Client: I have a 94-residue minibinder designed against bacterial ribonuclease H. How does it sit on the target?

Target sequence: MDDSTITVYTDGACSGNPGPGGWGWAVAPDGEPHGSGGDDRTTNQRMELQAVLEALRALGVGSEAGHVEVVSDSTYVVNCFRDGWWKNWRRNGWKNSKKQPVANADIWEPLVDLVESGDVTFRWVKGHSGDPMNDRVDALAVAAVPAK

Starting binder: LLEEFYKALRKAGFSESEAKKFVNMLEKILKELSKKKKFSDKEKDKIQEAYNKLYKETKKEFEEKPKKKANEEVKQEFQDVMAEIIEEVDEALN

Consultant: The structures and the verdicts on whether binding rises, falls or holds all come from computation, not experiment. The binder mainly uses helices 3 and 5. On helix 3, Tyr55 lies against target Asn79, Asp83 and Trp85, hydrogen bonding to the latter two, while Lys59 forms a salt bridge with target Asp83. Binder Asp45 and Glu49 pair with target Lys126.

On helix 5, Gln76 and Asp80 reach the target's Asn88 to Ser97 stretch. Binder Gln79, Ala83 and Ile86 gather around target Trp85, with Ile86 also meeting target Thr75 and Tyr76. Binder Glu91 hydrogen bonds to target Asn17.

Client: The first round changes the binder's Tyr55 to Ile and Lys75 to Val. What happens?

Consultant: The modelled interface deteriorates sharply, and the starting design remains the incumbent, the best so far. No reliable binding arrangement emerges. Isoleucine lacks the ring and hydroxyl that Tyr55 presents to target Asn79, Asp83 and Trp85. Lys75 only grazes target Asn88, so the tyrosine is the likelier loss.

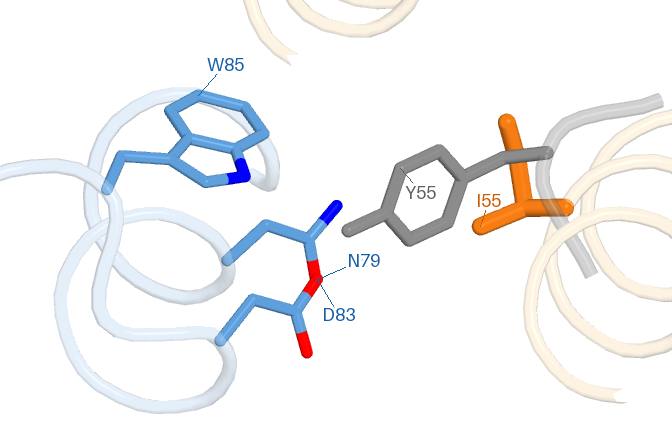
Tyr55 to Ile beside target Asn79, Asp83 and Trp85, with the old side chain gray, the new one orange and target residues blue. Only one of the repeated predictions is pictured each time, with dashes for its possible hydrogen bonds; a bond that most other predictions lack is treated as absent in the text.

Client: What about Lys59 to Ile with Ile86 to Phe?

Consultant: That pair is expected to hurt, and the binder's placement becomes uncertain. Isoleucine cannot keep the salt bridge to target Asp83, and phenylalanine may be too bulky for the space among target Thr75, Tyr76 and Trp85. Either could be responsible.

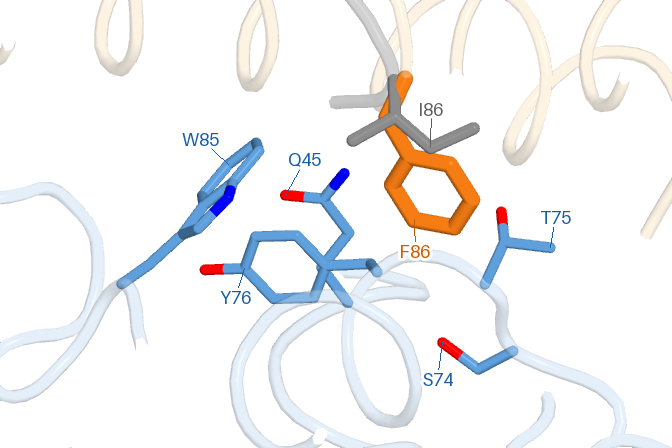
Ile86 to Phe near target Thr75, Tyr76 and Trp85.

Client: And Tyr55 to Arg, Lys59 to Ile, Lys75 to Glu and Glu87 to Lys?

Consultant: This variant underperforms badly in silico, again without a trustworthy pose. Both helix 3 partners of target Asp83 are replaced, and charges reverse at binder 75 and 87, which lie by target Asn88 and Tyr76. Arginine could in principle pair with aspartate, but the combination shows no sign of a rescue.

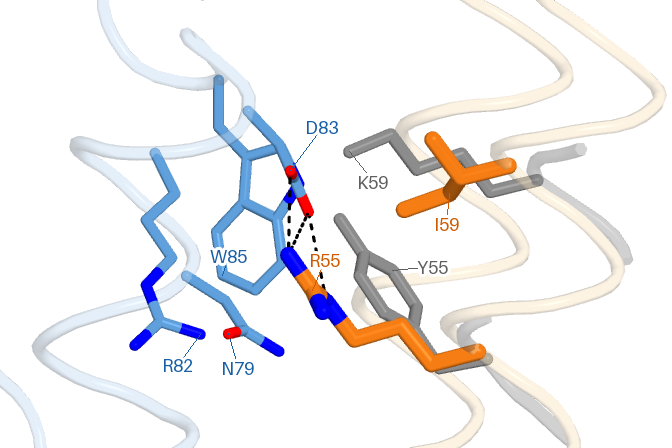
Tyr55 to Arg and Lys59 to Ile near target Asn79, Arg82, Asp83 and Trp85.

Client: Next is Ala83 to Val with Glu91 to Leu.

Consultant: The modelled interface improves, making this the incumbent. Where alanine meets target Trp85, valine also reaches Trp89, plausibly filling nonpolar space beside the rings. Leu91 still rests on target Asn17 but gives up the hydrogen bond, and binder Asp90 now bonds to that residue. Binder Glu84 gains a salt bridge to target Lys98, while Ile86 loosens from target Tyr76.

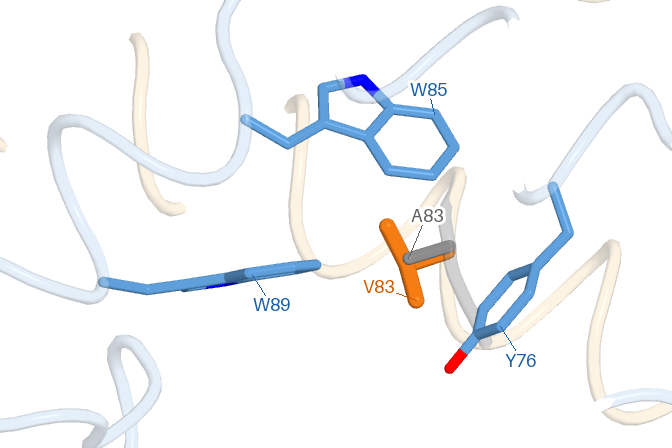
Ala83 to Val beside target Tyr76, Trp85 and Trp89.

Client: On that design, how do Gln76 to Met, Gln79 to Asn, Asp80 to Lys and Asn94 to Ser fare?

Consultant: They are predicted to be very damaging, with no dependable pose. The original residues at 76, 79 and 80 hydrogen bond across target Asn88, Trp89, Asn92, Lys95 and Ser97, and Asn94 touches target Asn17 and Asn44. Lys80 might also be repelled by the target loop's lysines, though its effect is not isolated.

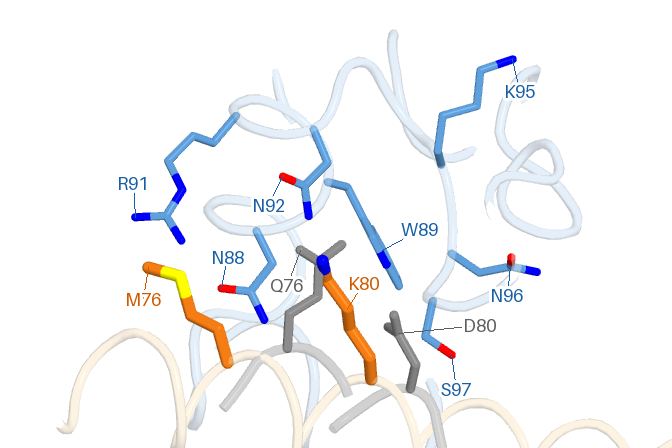
Gln76 to Met and Asp80 to Lys near target Trp89, Asn92, Lys95 and Ser97.

Client: What of Glu72 to Gln and Glu77 to Thr?

Consultant: They are predicted to be tolerated, with no real gain, so the incumbent stays. Gln72 loses the salt bridge to target Arg91, and position 77 just brushes target Ser97 either way. Binder Asp90 also drops a backbone hydrogen bond with target Asn17. The salt bridge looks dispensable, as exposed ones often are.

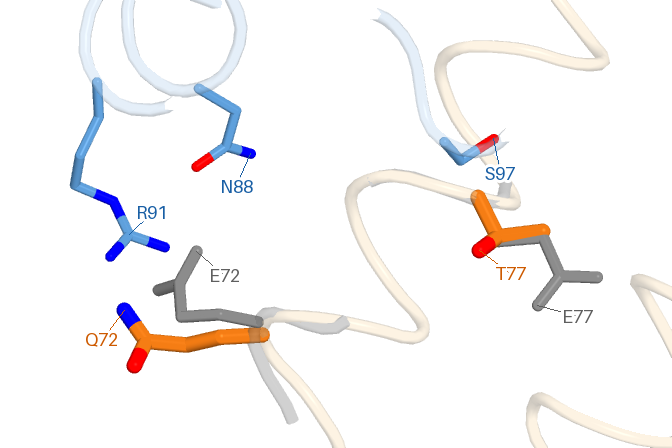
Glu72 to Gln and Glu77 to Thr near target Asn88, Arg91 and Ser97.

Client: Now take Asn52 to Gln, Tyr55 to Leu, Gln79 to Asn and Ile86 to Leu.

Consultant: The result is inferior by the score. Gln52 gains a hydrogen bond to target Thr75, and Leu86 sits more closely against target Thr75, Tyr76 and Trp85. However, Leu55 keeps only a faint contact with target Asn79, and the shorter side chain at binder 79 loses its bond to target Asn88. Those losses probably outweigh the gains.

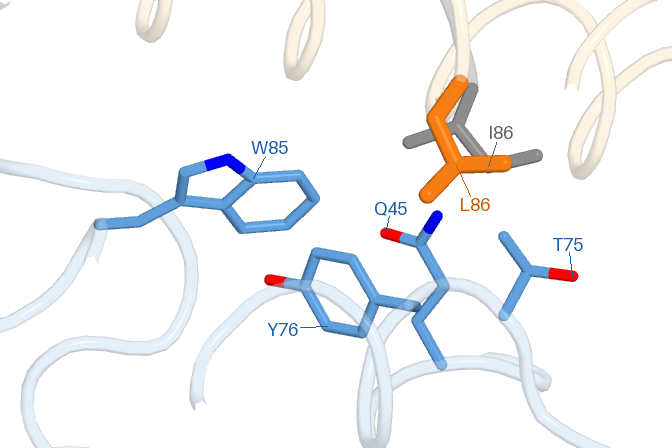
Ile86 to Leu among target Gln45, Thr75, Tyr76 and Trp85.

Client: And Tyr55 to Thr with Gln76 to Gly?

Consultant: This underperforms in silico. Thr55 makes no lasting target contact. Gly76 gives up the hydrogen bonds to target Asn92 and the Lys95 backbone, and glycine tends to destabilize helices. Binder Asp80 and Glu84 also lose their links to target Trp89 and Lys98, respectively. Both smaller residues seem to leave target surface uncovered.

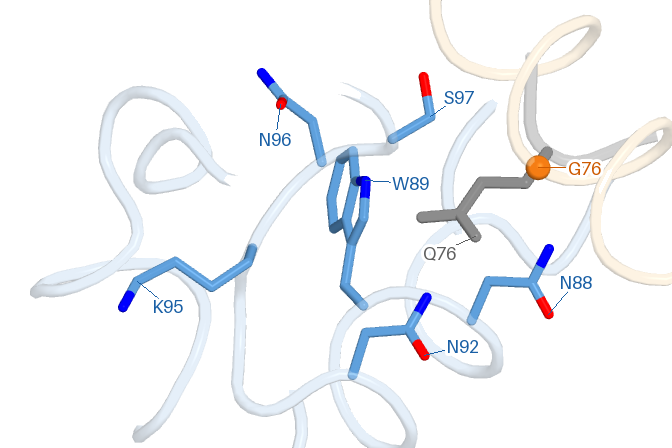
Gln76 to Gly near target Asn88, Asn92, Lys95 and Ser97.

Client: What do Ile86 to Thr and Glu87 to Met do?

Consultant: The modelled interface improves greatly, and this becomes the incumbent. Both old residues contact the target only lightly. Thr86 now nestles against target Thr75, Tyr76 and Trp85, while Met87 lies against target Gln45, Tyr76 and Ala103, with a backbone hydrogen bond involving Gln45. A compact residue beside a flexible, nonpolar one may let the helix seat better.

Helix 3 also changes partners. Binder Tyr51 engages target Thr75 and Asn79, Gln48 trades target Thr75 for Trp124, and Glu49 loses its salt bridge to target Lys126.

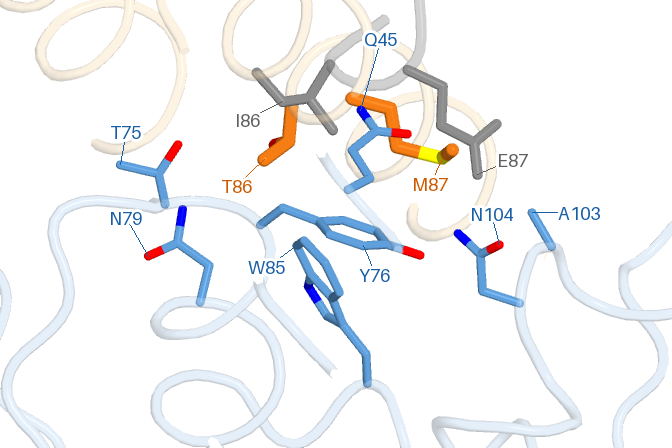
Glu87 to Met and Ile86 to Thr among target Gln45, Thr75, Tyr76, Trp85 and Ala103.

Client: How about Asp41 to Glu and Asp80 to Glu?

Consultant: They are expected to hurt, despite preserving charge. Position 41 still touches target His128. Glu80 keeps the hydrogen bonds to target Ser97 but loses contact with Asn96, and binder Glu4 loses its salt bridge to target Lys98. Aspartate's shorter reach may suit this loop better.

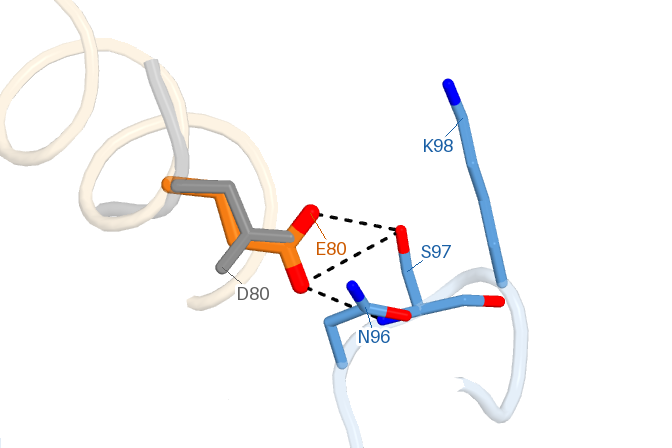
Asp80 to Glu beside target Asn96, Ser97 and Lys98.

Client: Then Asp41 to Asn, Gln79 to Trp and Leu91 to Asp?

Consultant: That set is predicted to be advantageous and is carried forward. Asn41 keeps the contact with target His128. Trp79 gives up glutamine's hydrogen bonds to target Asn88 and the Trp85 backbone, resting instead against target Asp83 and Trp85, where its broad ring may bury more surface. Asp91 replaces leucine's contact with a hydrogen bond to target Asn17, and binder Glu72 pairs with target Arg91. The credit cannot be divided.

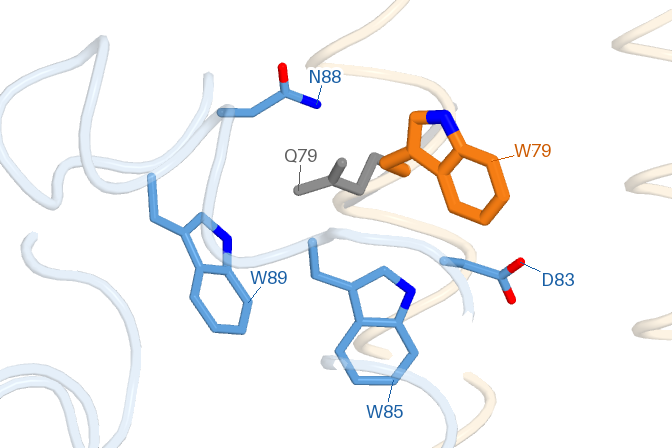
Gln79 to Trp near target Asp83, Trp85, Asn88 and Trp89.

Client: What follows from Thr86 to Val and Asp91 to Tyr?

Consultant: The design is far inferior by the score. Valine resembles threonine in shape but lacks its hydroxyl, and it loses target Thr75 while keeping Tyr76 and Trp85. Tyr91 lies against target Asn17 and bonds to its backbone. Binder Tyr51, Asp45 and Met87 lose interactions with target Asn79, His128 and Gln45, respectively, suggesting a wider shift in fit.

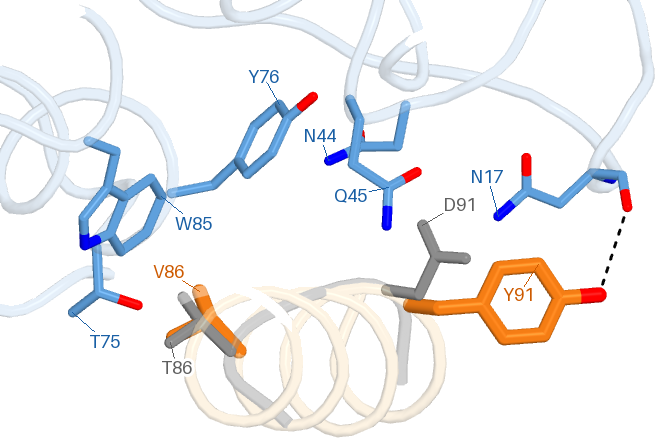
Thr86 to Val and Asp91 to Tyr near target Asn17, Thr75, Tyr76 and Trp85.

Client: And Tyr55 to Phe with Glu77 to Val?

Consultant: The modelled interface deteriorates markedly, although the local contacts do little to explain it. Phe55 stays against target Asn79, Asp83 and Trp85, and Val77 still skims target Ser97. Elsewhere, binder Asp45 and Gln76 lose hydrogen bonds to target His128 and Asn92. The missing tyrosine hydroxyl is a reasonable suspect, but valine also favors helices less than glutamate does.

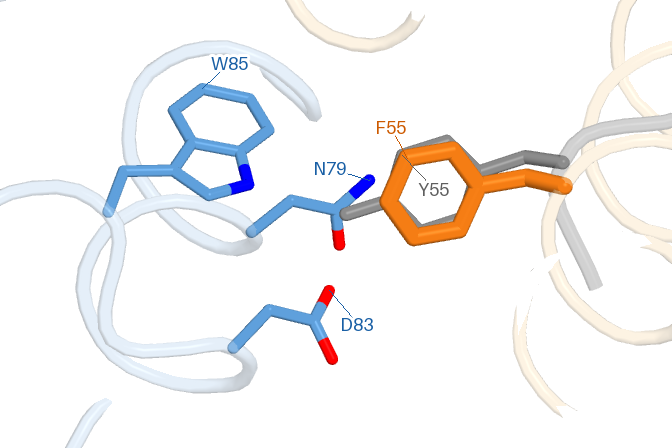
Tyr55 to Phe beside target Asn79, Asp83 and Trp85.

Client: Consider Glu61 to Val, Glu72 to Pro, Gln76 to Leu and Asp90 to Gln.

Consultant: This outperforms the incumbent in silico and replaces it. Leu76 exchanges glutamine's hydrogen bonds for close contact with target Asn88, Asn92, Asn96 and Ser97, suggesting that shape can count even on a polar surface. Gln90 bonds to target Thr75, whereas aspartate bonds to Ser74. Position 61 stays off the interface, and Pro72 forfeits the salt bridge to target Arg91. Binder Lys75 settles against target Asn88, though near the like charge of Arg91.

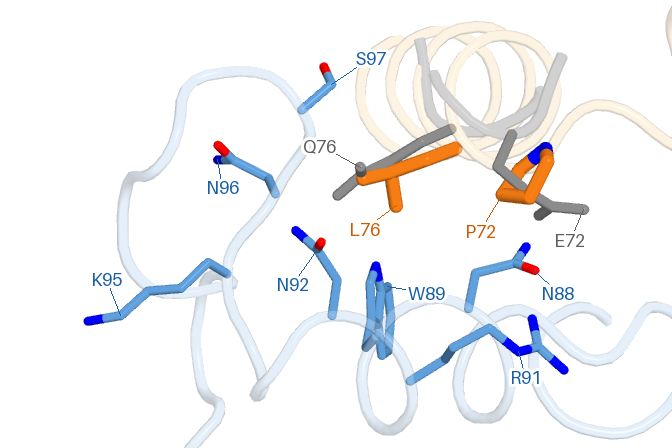
Gln76 to Leu and Glu72 to Pro near target Asn88, Arg91, Asn92, Asn96 and Ser97.

Client: What about Lys75 to Leu, Leu76 to Glu, Trp79 to Tyr and Thr86 to Asp?

Consultant: Together they are expected to hurt substantially. Leu75 keeps target Asn88 without the charge repulsion, and Tyr79 keeps tryptophan's partners. Glu76 bonds to target Asn92 and the Ser97 backbone but covers less of that patch. Asp86 bonds to target Thr75 yet loses Trp85, and binder Tyr51 loses its bond to target Asn79. Partly burying carboxylates may cost more than their hydrogen bonds repay.

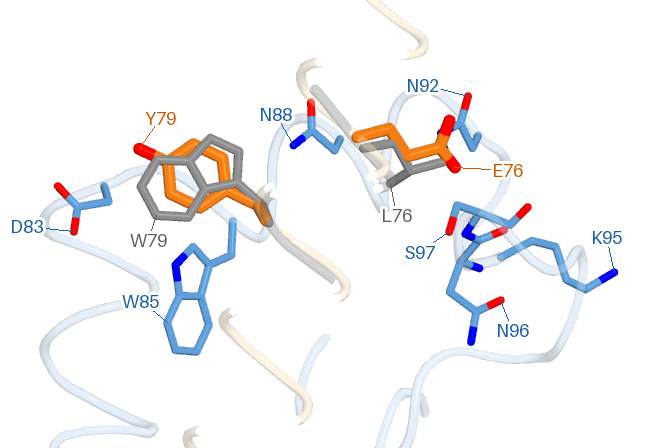
Leu76 to Glu and Trp79 to Tyr near target Asp83, Trp85, Asn92 and Ser97.

Client: And Leu76 to Gln with Thr86 to Ile?

Consultant: Restoring these starting residues is predicted to be strongly damaging. Gln76 regains its bonds to target Asn92 and the Lys95 backbone but loses Asn96. Ile86 touches the same residues as threonine, yet binder Tyr51 loses target Thr75 and Asn79, and Lys75 loses target Asn88. Tyr51's hydrogen bond disappears in every variant that replaces Thr86, hinting that threonine helps both helices seat together.

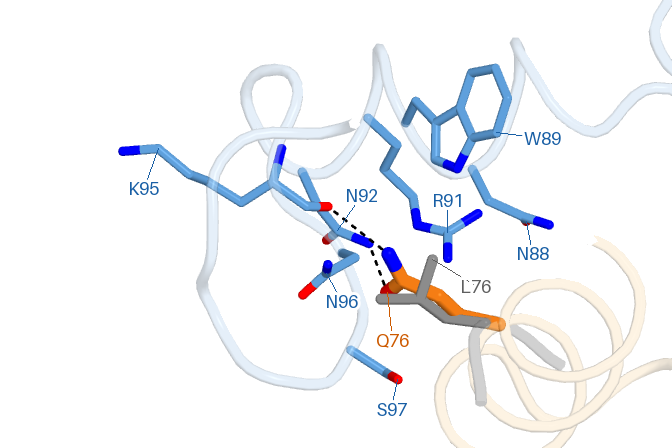
Leu76 to Gln near target Asn88, Asn92, Lys95, Asn96 and Ser97.

Client: Which design comes out best, and what does this target want?

Consultant: The design from round fourteen is far superior to the start by the score, and its predicted interface is confident.

Final binder: LLEEFYKALRKAGFSESEAKKFVNMLEKILKELSKKKKFSNKEKDKIQEAYNKLYKETKKVFEEKPKKKANPEVKLEFWDVMVEITMEVQDALN

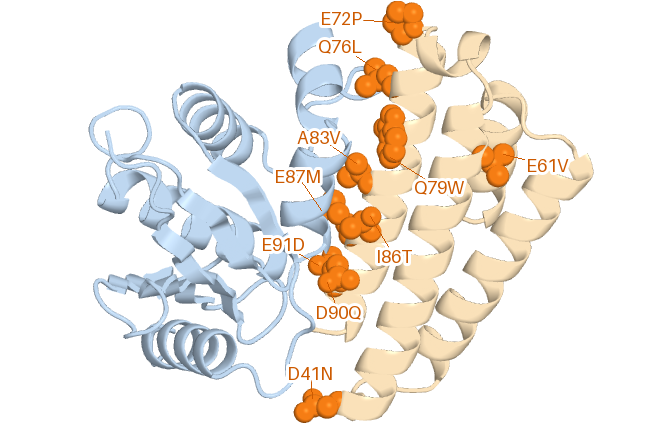
The final complex, with the target pale blue, the binder pale orange and side chains that differ from the start as orange spheres.

Consultant: Substitutions always come in groups here, so preferences at single positions are inferences. The predictions favor surrounding target Trp85 with binder Tyr55, a large aromatic at 79, valine at 83 and a compact threonine at 86. They favor nonpolar side chains at binder 76 and 87, with leucine against the target's Asn88 to Ser97 stretch and methionine against its Tyr76 and Ala103.

Polar support comes from binder Tyr51 at target Asn79, Lys59 at target Asp83 and Asp80 at target Ser97. Binder Gln90 and Asp91 add hydrogen bonds, in the final model to target Thr75 and Gln45. The salt bridge from binder 72 appears optional.

The predictions argue against replacing Tyr55 or Lys59, lengthening Asp80 or reversing its charge, putting glycine or glutamate at 76, and exchanging Thr86 for a purely nonpolar or charged residue.